Scientist: The target is a Eubacteriales [ribosomal protein bS18]-alanine N-acetyltransferase: MPEIVKMNAAHVAEIAEIEKVSFKTPWSAQMIADELKNPLAHYFVIEKDAQVLAYMGYYRILDEAHITNIAVKPDEKRKGYGKALLSFVLDEMKDDGVSKVTLEVNEKNVAAIRLYESFGFRPAGRRKKYYEGVDDALIYWLNTGE

The starting design is a 70-residue minibinder: KKTEESIKEAMREFLMRYRIKKRESGKSGEELSEELGVDFEAVFAEMIELLKSGKFEEASELIERIEKKL

Structure prediction before any mutation:
């Protein structure tokens, strides 16, 4: 049974591997480890059989959470892990007193957009050429206390 | 005069620029701290305390000072 737990130092190397295969400019293991020292940051992983399958994080600002990223190990995609992780973390946010959640997503990342919309995230804006001066970021918001 | 809502907006923009800086430079928060002369861990901790205490003017001044270095 996969388990969702808080990120710790033992997860860093595997998250870095997921970053390398998921992003054009991935975070290094050192950059990921830094998030453990960031008091605003809250990161979670899905573990199964002592392996990290997915991770997600957010920064907390009073009653708001800003999702930083969600990524699933490529060979574990389309198994519902992204949805499970987002659902769990949103529940944790709500229990923690977060009332509003926001994120930026690449306009071309259709799978991620559909996932966010399925949870009730609504489009709220656009940042032109946000991703390396090329792709736009779509801005989404969710009220958690509906 | 600064409101809670205006500070949350400023923090959103600041944190976005910080994440972009890390990703584009390939540098960790610790490396950026040394390069820019800013203790980001201490800044984030101070920001949390200022926000919890409702000291929005002080939070705004902190954000503005640090944001100029990004």
């Amino acid at each position: 049974m996969p388990e969702i737990v808080k990120m710790n130092a033992a997860h860093v190397a595997e998250i870095a591997e997921i970053e390398k295969v998921s992003f054009k400019t991935p975070w290094s293991a050192q950059m990921i480890a830094d998030e453990l020292k960031n008091p605003l940051a809250h990161y979670f992983v899905i573990e199964k059989d002592a392996q990290v399958l997915a991770y997600m994080g957010y920064y907390r600002i009073l009653d708001e959470a800003h999702i930083t990223n969600i990524a699933v190990k490529p060979d574990e995609k389309r198994k519902g892990y992204g949805k499970a992780l987002l659902s769990f973390v949103l529940d944790e946010m709500k229990d923690d007193g977060v009332s509003k959640v926001t994120l930026e997503v690449n306009e071309k990342n259709v799978a991620a957009i559909r996932l966010y919309e399925s949870f009730g995230f609504r489009p709220a804006g656009r940042r032109k050429k946000y991703y390396e001066g090329v792709d736009d970021a779509l801005i989404y918001w969710l009220n958690t206390g509906e | 005069k600064k409101t809670e809502e205006s500070i949350k907006e400023a923090m959103r923009e600041f944190l976005m620029r910080y994440r972009i800086k890390k990703r584009e430079s390939g540098k960790s928060g610790e490396e950026l701290s040394e390069e820019l002369g800013v203790d980001f861990e201490a800044v984030f901790a101070e920001m949390i305390e200022l926000l919890k205490s409702g000291k929005f003017e002080e939070a705004s001044e902190l954000i503005e000072r640090i944001e100029k270095k990004l």

How does it sit?

Colleague: All structures and outcomes here come from computation, not experiment. In binder helix 1, Met11 and Leu15 cover a hydrophobic patch of target Leu40, Tyr59 and Ile61. Around them, binder Lys8, Arg12, Arg19, Lys22 and Arg23 form salt bridges with target acids. The start of helix 2 hydrogen-bonds to target Asp34, while Phe44 and Ile48 of helix 3 rest on target Pro39 and Leu40.

Scientist: What does the first step, M16I in helix 1, do?

Colleague: It gives a better predicted binder and becomes the current lead. Methionine lies against target Arg127 and Tyr130, whereas isoleucine only grazes them and Glu104. Elsewhere, binder Ser28 gains contact with target Asp34, and binder Glu41 with target Lys37. The local contacts don't explain the gain.

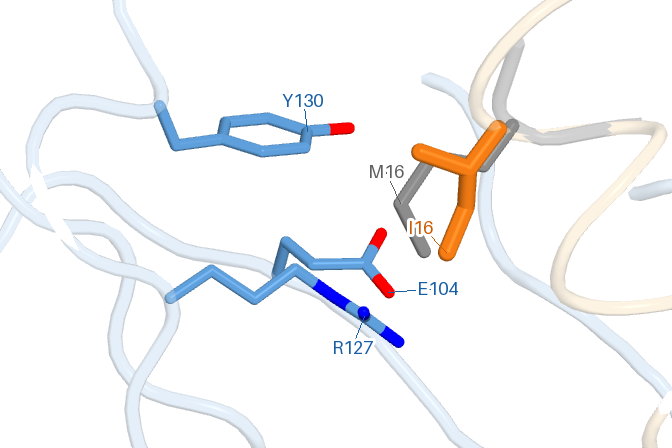
M16I beside target Glu104, Arg127 and Tyr130, with the old side chain gray, the new one orange and target residues blue. Throughout, dashed lines are the polar contacts of just the one model drawn; the text follows the consensus of the predictions, so the two can differ.

Scientist: Keeping Ile16, what about E5Q/E41T/F44L?

Colleague: That is a poorer predicted binder. In helix 3, Phe44 spans target Asn38, Pro39 and Leu40, but leucine reaches only the proline. Binder Gln5 and Thr41 hardly meet the target. Reduced coverage of that loop is a plausible cause, though the substitutions come together.

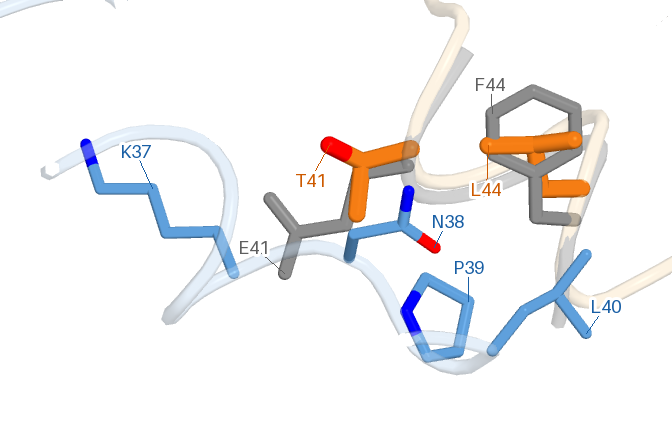
F44L and E41T with target Lys37, Asn38, Pro39 and Leu40.

Scientist: And K8Y, in helix 1?

Colleague: A much poorer predicted binder results. Tyrosine still lies against target Leu62 and Glu64, but a hydrogen bond to Asp63 replaces lysine's salt bridges with Asp63 and Glu64. This acidic spot appears to want a positive charge.

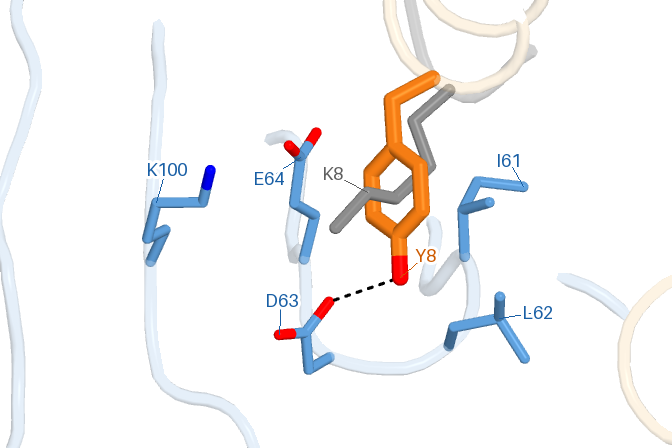
K8Y near target Leu62, Asp63 and Glu64.

Scientist: How does E5Q/E13L/I16T fare?

Colleague: It is a far poorer predicted binder. Leucine cannot keep the salt bridge from binder Glu13 to target Arg127, and binder Thr16 loses isoleucine's light touch on that same arginine. Letting go of it may be the cost, but neither substitution is isolated.

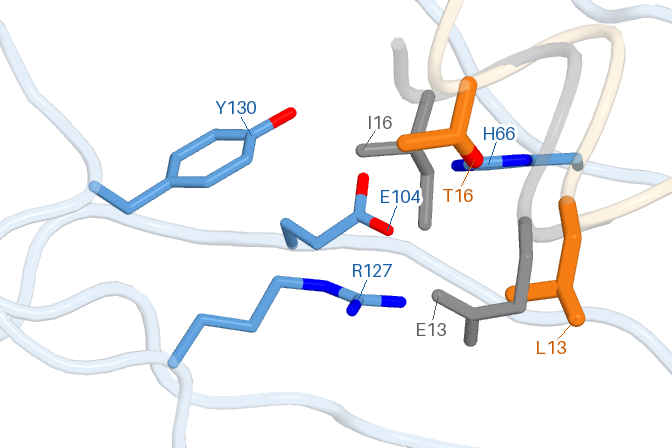
I16T and E13L with target Glu104, Arg127 and Tyr130.

Scientist: What comes of E13D/L51F/K52F?

Colleague: The design is a poorer predicted binder. Aspartate keeps the charge but is shorter, and the bridge to target Arg127 disappears. Both new phenylalanines in helix 3 lean on target Leu62, while binder Glu4 leaves it. The added aromatic contact doesn't rescue this combination.

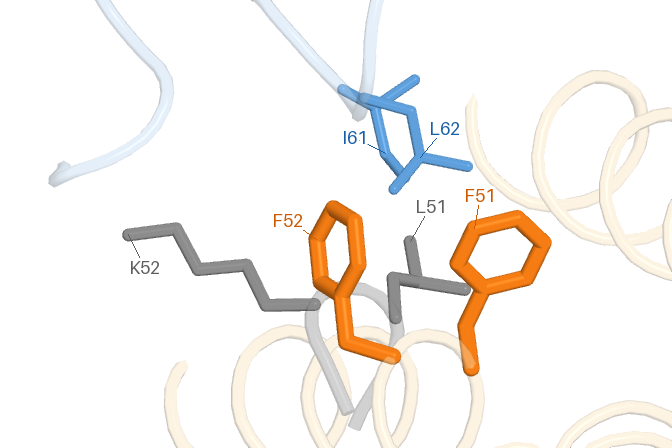
L51F and K52F beside target Ile61 and Leu62.

Scientist: What about E41T alone?

Colleague: Predicted binding is about unchanged, so the current lead stays. Binder Glu41 rests against target Lys37, while threonine only skims Lys37 and Pro39. That contact seems dispensable, which points away from E41T as the cause of the earlier loss.

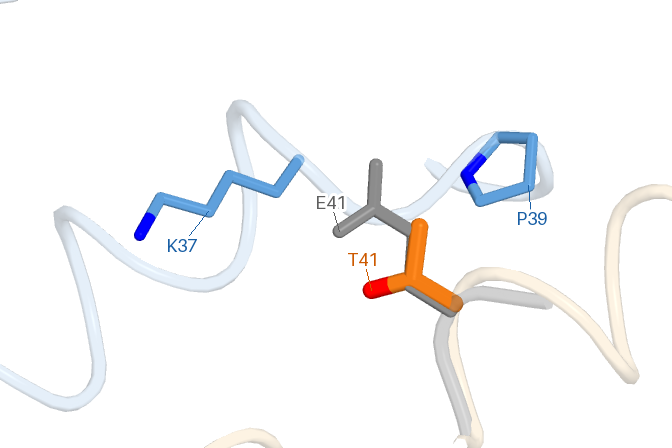
E41T near target Lys37 and Pro39.

Scientist: And R19K/R23L/E41R?

Colleague: Together they make a poorer predicted binder. Binder Lys19 keeps the bridge to target Glu104 but loses target Thr68. Leucine gives up the hydrogen bond from binder Arg23 to the target's Thr25 backbone, and binder Arg41 puts positive charge beside target Lys37. Any of these could contribute.

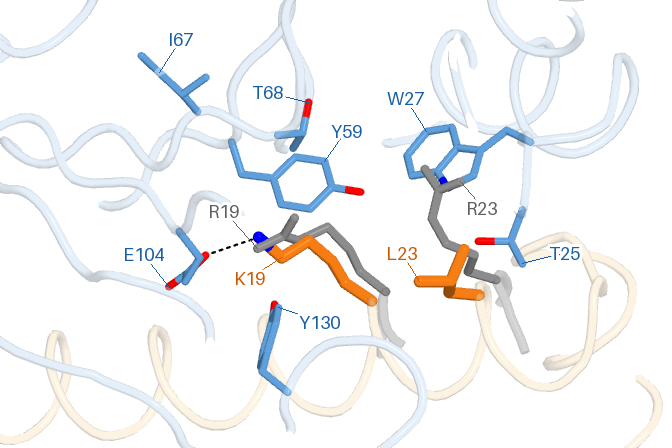
R19K and R23L with target Thr25, Tyr59, Thr68 and Glu104.

Scientist: Where does R23Y/A45S/I48N land?

Colleague: It is a poorer predicted binder than the current lead. Binder Tyr23 hydrogen-bonds to target Glu132 instead of Thr25. In helix 3, Ser45 stays marginal, and Asn48 still meets target Pro39 and Leu40, although a polar amide probably suits those nonpolar residues less than isoleucine does.

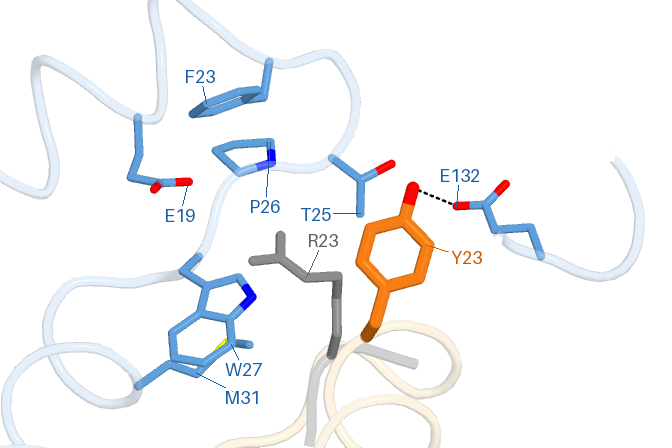
R23Y near target Thr25, Trp27 and Glu132.

Scientist: What happens with L15F/K22R/K52M?

Colleague: This step yields a much poorer predicted binder. Binder Phe15 meets the same target residues as leucine, binder Arg22 adds a bridge to target Asp34, and binder Met52 makes no lasting contact. However, binder Arg12 and Ile20 lose target His66 and Tyr130 respectively. Extra bulk may shift how helix 1 sits.

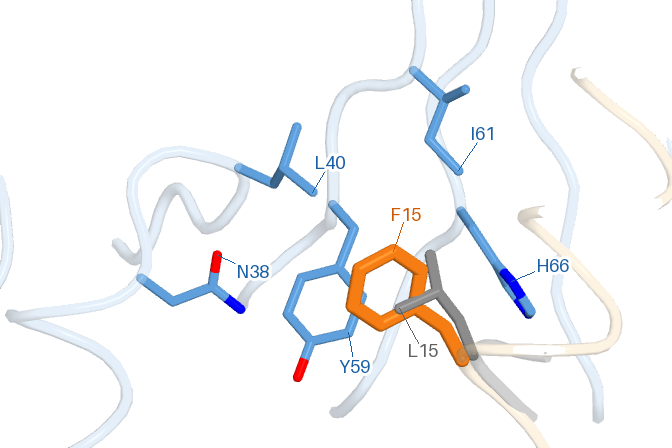
L15F against target Leu40, Tyr59 and Ile61.

Scientist: And L15F/I16Q/K27M?

Colleague: Again, a far poorer predicted binder. Binder Gln16 hydrogen-bonds to target Glu104 and Arg127, but the bridge from binder Glu13 to that arginine goes. Met27, in the binder's loop, stays peripheral. Phe15 keeps the binder on the hydrophobic patch, yet its presence in both large losses makes it a suspect.

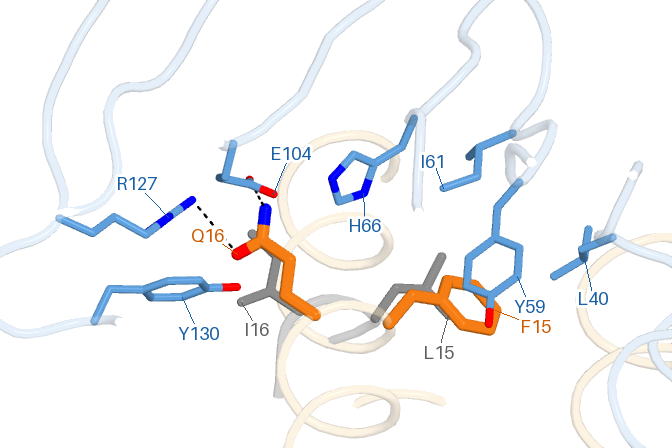
L15F and I16Q with target Leu40, Tyr59, Ile61, Glu104 and Arg127.

Scientist: What does R23V do by itself?

Colleague: It makes a poorer predicted binder. Valine touches target Thr25, but its side chain cannot hydrogen-bond to the backbone there as arginine's does. The bridge from binder Arg19 to target Glu104 also goes. A long hydrogen-bond donor seems useful at this end of helix 1.

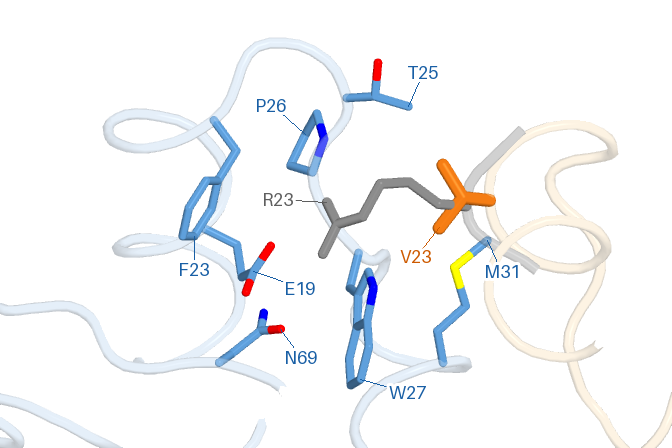
R23V beside target Thr25, Trp27 and Met31.

Scientist: How about R23K/E41Q/F44L?

Colleague: The result is a poorer predicted binder. Binder Lys23 preserves the bond to target Thr25, and binder Gln41 adds one to the backbone of target Lys37. Binder Leu44 again loses target Asn38 and Leu40, which suggests the ring matters, without clearing the other substitutions.

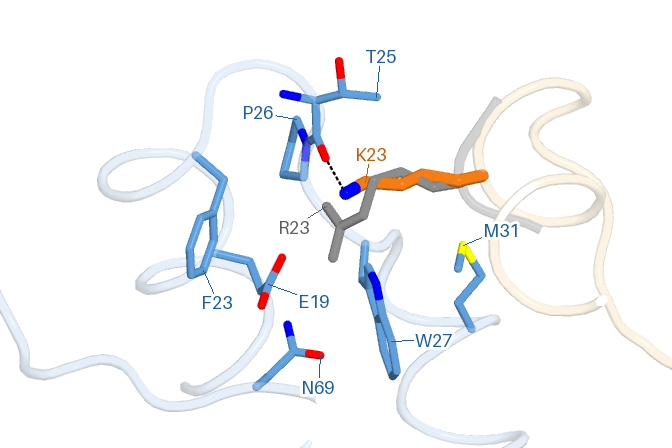
R23K with target Thr25, Trp27 and Met31.

Scientist: What follows from R19Y/K22G/E30R?

Colleague: A much poorer predicted binder. Binder Tyr19 retains target Tyr59 but loses Thr68 and the Glu104 bridge. Glycine removes the bridge from binder Lys22 to target Glu35 and may loosen the helix. Binder Arg30 pairs with target Asp34, but faces a like charge in target Lys37, the glutamate's former partner.

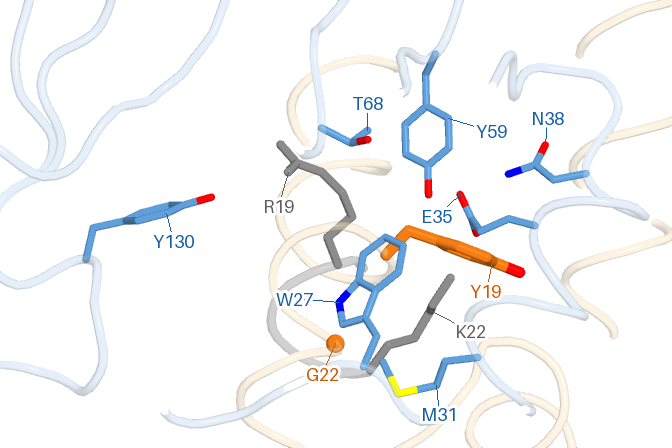
R19Y and K22G near target Glu35, Tyr59 and Thr68.

Scientist: And R12A/L15F/K52R?

Colleague: That too is a far poorer predicted binder. Binder Arg12 bridges to target Glu64 and lies along His66 and Trp141, and alanine forfeits nearly all of this. Binder Phe15 loses target Ile61, while binder Arg52 finds no stable partner. Either helix 1 substitution could account for the drop.

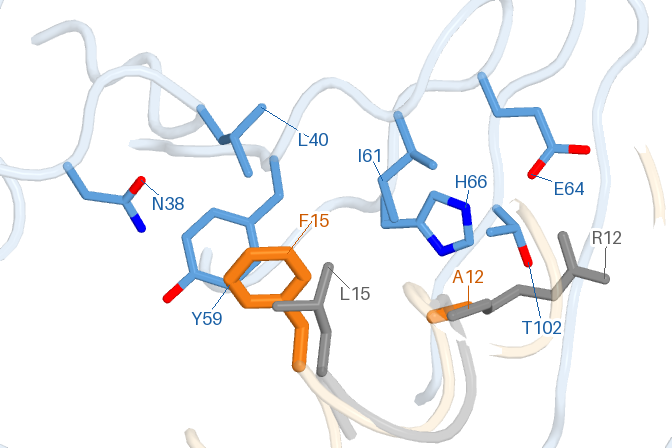
L15F and R12A with target Tyr59, Ile61, Glu64 and His66.

Scientist: What is the effect of F44D?

Colleague: On its own it produces a much poorer predicted binder. Aspartate hydrogen-bonds to target Asn38 and still touches Pro39 and Leu40. Burying a charge against that nonpolar surface is probably costly. Along with the leucine variants, this suggests a preference for a broad hydrophobic face.

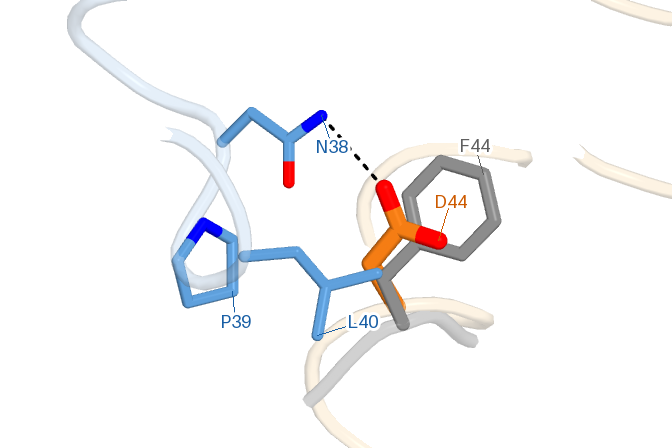
F44D against target Asn38, Pro39 and Leu40.

Scientist: And E5Q alone?

Colleague: It is a comparable predicted binder and isn't kept. Glutamine removes the like-charge approach of binder Glu5 to target Glu64 but forms nothing lasting in its place. That repulsion apparently costs little.

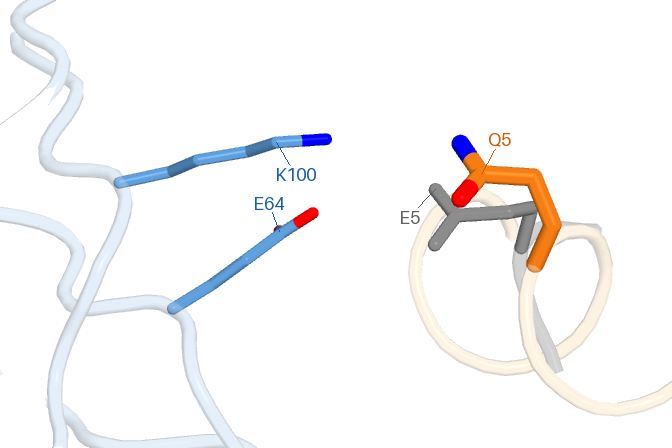
E5Q near target Glu64 and Lys100.

Scientist: How does I16W/R23M/I48V compare?

Colleague: It comes out a poorer predicted binder. Binder Trp16 lies more fully against target Arg127 and Tyr130, and binder Val48 retains target Pro39 and Leu40. Binder Met23 trades the bond to target Thr25 for contact with Trp27, and binder Glu30 loses its backbone bond to target Asp34. The lost hydrogen bonds may outweigh the added packing.

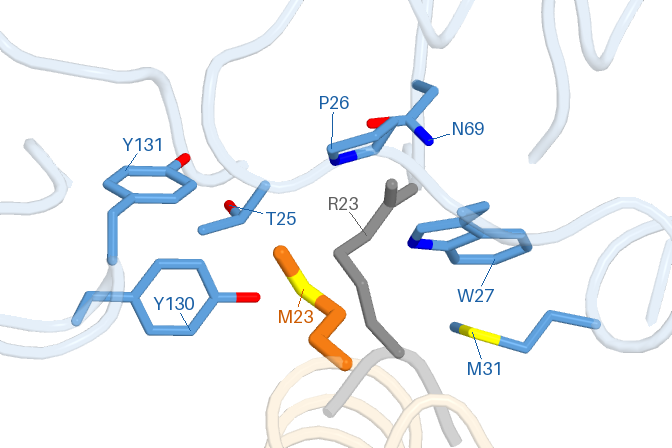
R23M beside target Thr25 and Trp27.

Scientist: What about the loop substitution K27M alone?

Colleague: It is a poorer predicted binder. Both side chains merely brush target Met31, and target His66 exchanges contact with binder Arg12 for binder Ile16. These contacts offer no clear explanation.

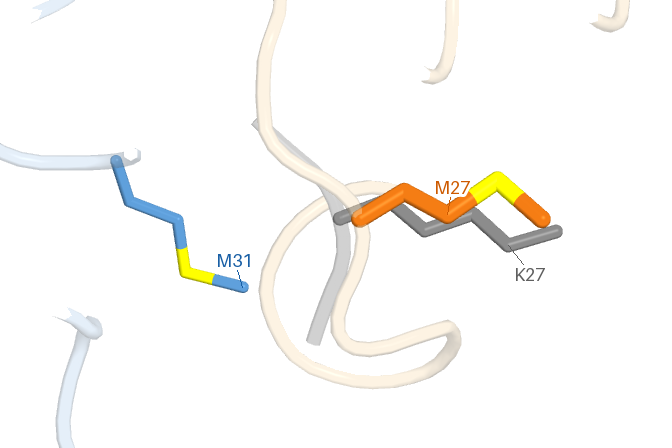
K27M next to target Met31.

Scientist: What does G29M/E30S/K69Y do?

Colleague: It gives a better predicted binder and becomes the current lead. At the start of helix 2, Met29 adds packing against target Asp34, Lys37 and Asn38, where glycine has no side chain to offer. Binder Ser30 gives up a salt bridge to target Lys37, but removes the like charge beside Asp34 and hydrogen-bonds to both. The backbone bonds to target Asp34 survive. Tyr69, in binder helix 4, has no lasting target contact, so the helix 2 pair is the likelier source, though no substitution is isolated.

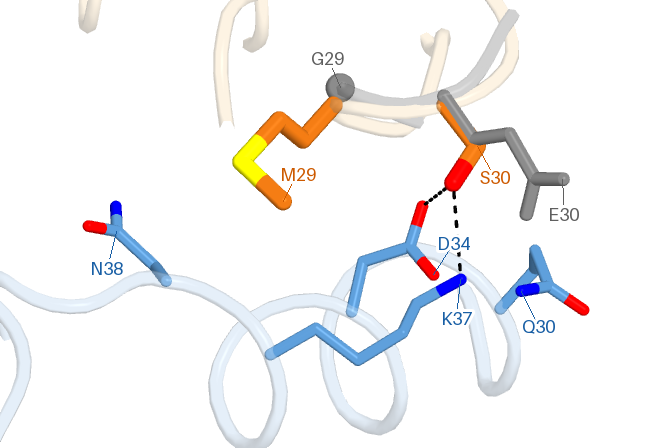
E30S and G29M with target Gln30, Asp34, Lys37 and Asn38.

Scientist: Which design is best overall?

Colleague: The one carrying M16I/G29M/E30S/K69Y, a far better predicted binder than the start, with a confidently modelled interface: KKTEESIKEAMREFLIRYRIKKRESGKSMSELSEELGVDFEAVFAEMIELLKSGKFEEASELIERIEKYL

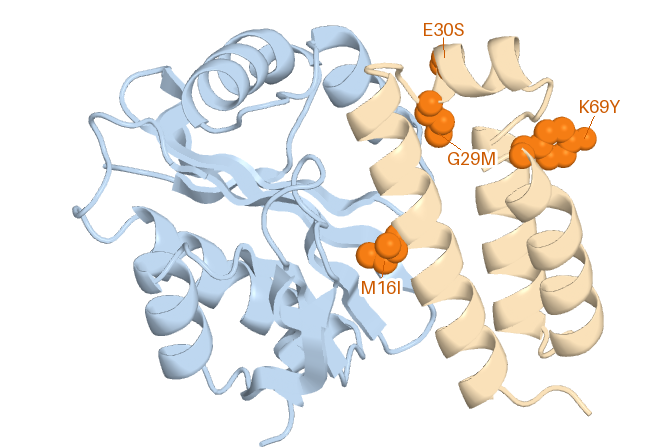
The final complex, with the target pale blue, the binder pale orange and side chains that differ from the start as orange spheres.

Scientist: So what does this target want from a binder?

Colleague: The predictions favor a hydrophobic center bordered by long charged side chains. On the binder, that means Met11 and Leu15 over the target's patch around Ile61, and Phe44 and Ile48 over target Pro39 and Leu40. Binder Lys8, Arg12, Arg19 and Lys22 meet the target's acids, binder Glu13 reaches target Arg127, and binder Arg23 bonds to target backbone, at Tyr130 in the final model. Single substitutions support Lys8, Ile16, Arg23, Lys27 and Phe44 most directly. Near target Asp34, the predictions favor methionine at binder position 29 together with a small, neutral hydrogen-bonding residue at 30.

They disfavor removing the charge at binder position 8, putting an acid at 44 or a nonpolar residue at 23. Less certainly, since the evidence comes from combinations, they disfavor phenylalanine at 15, leucine at 44 and breaking the other salt bridges of helix 1.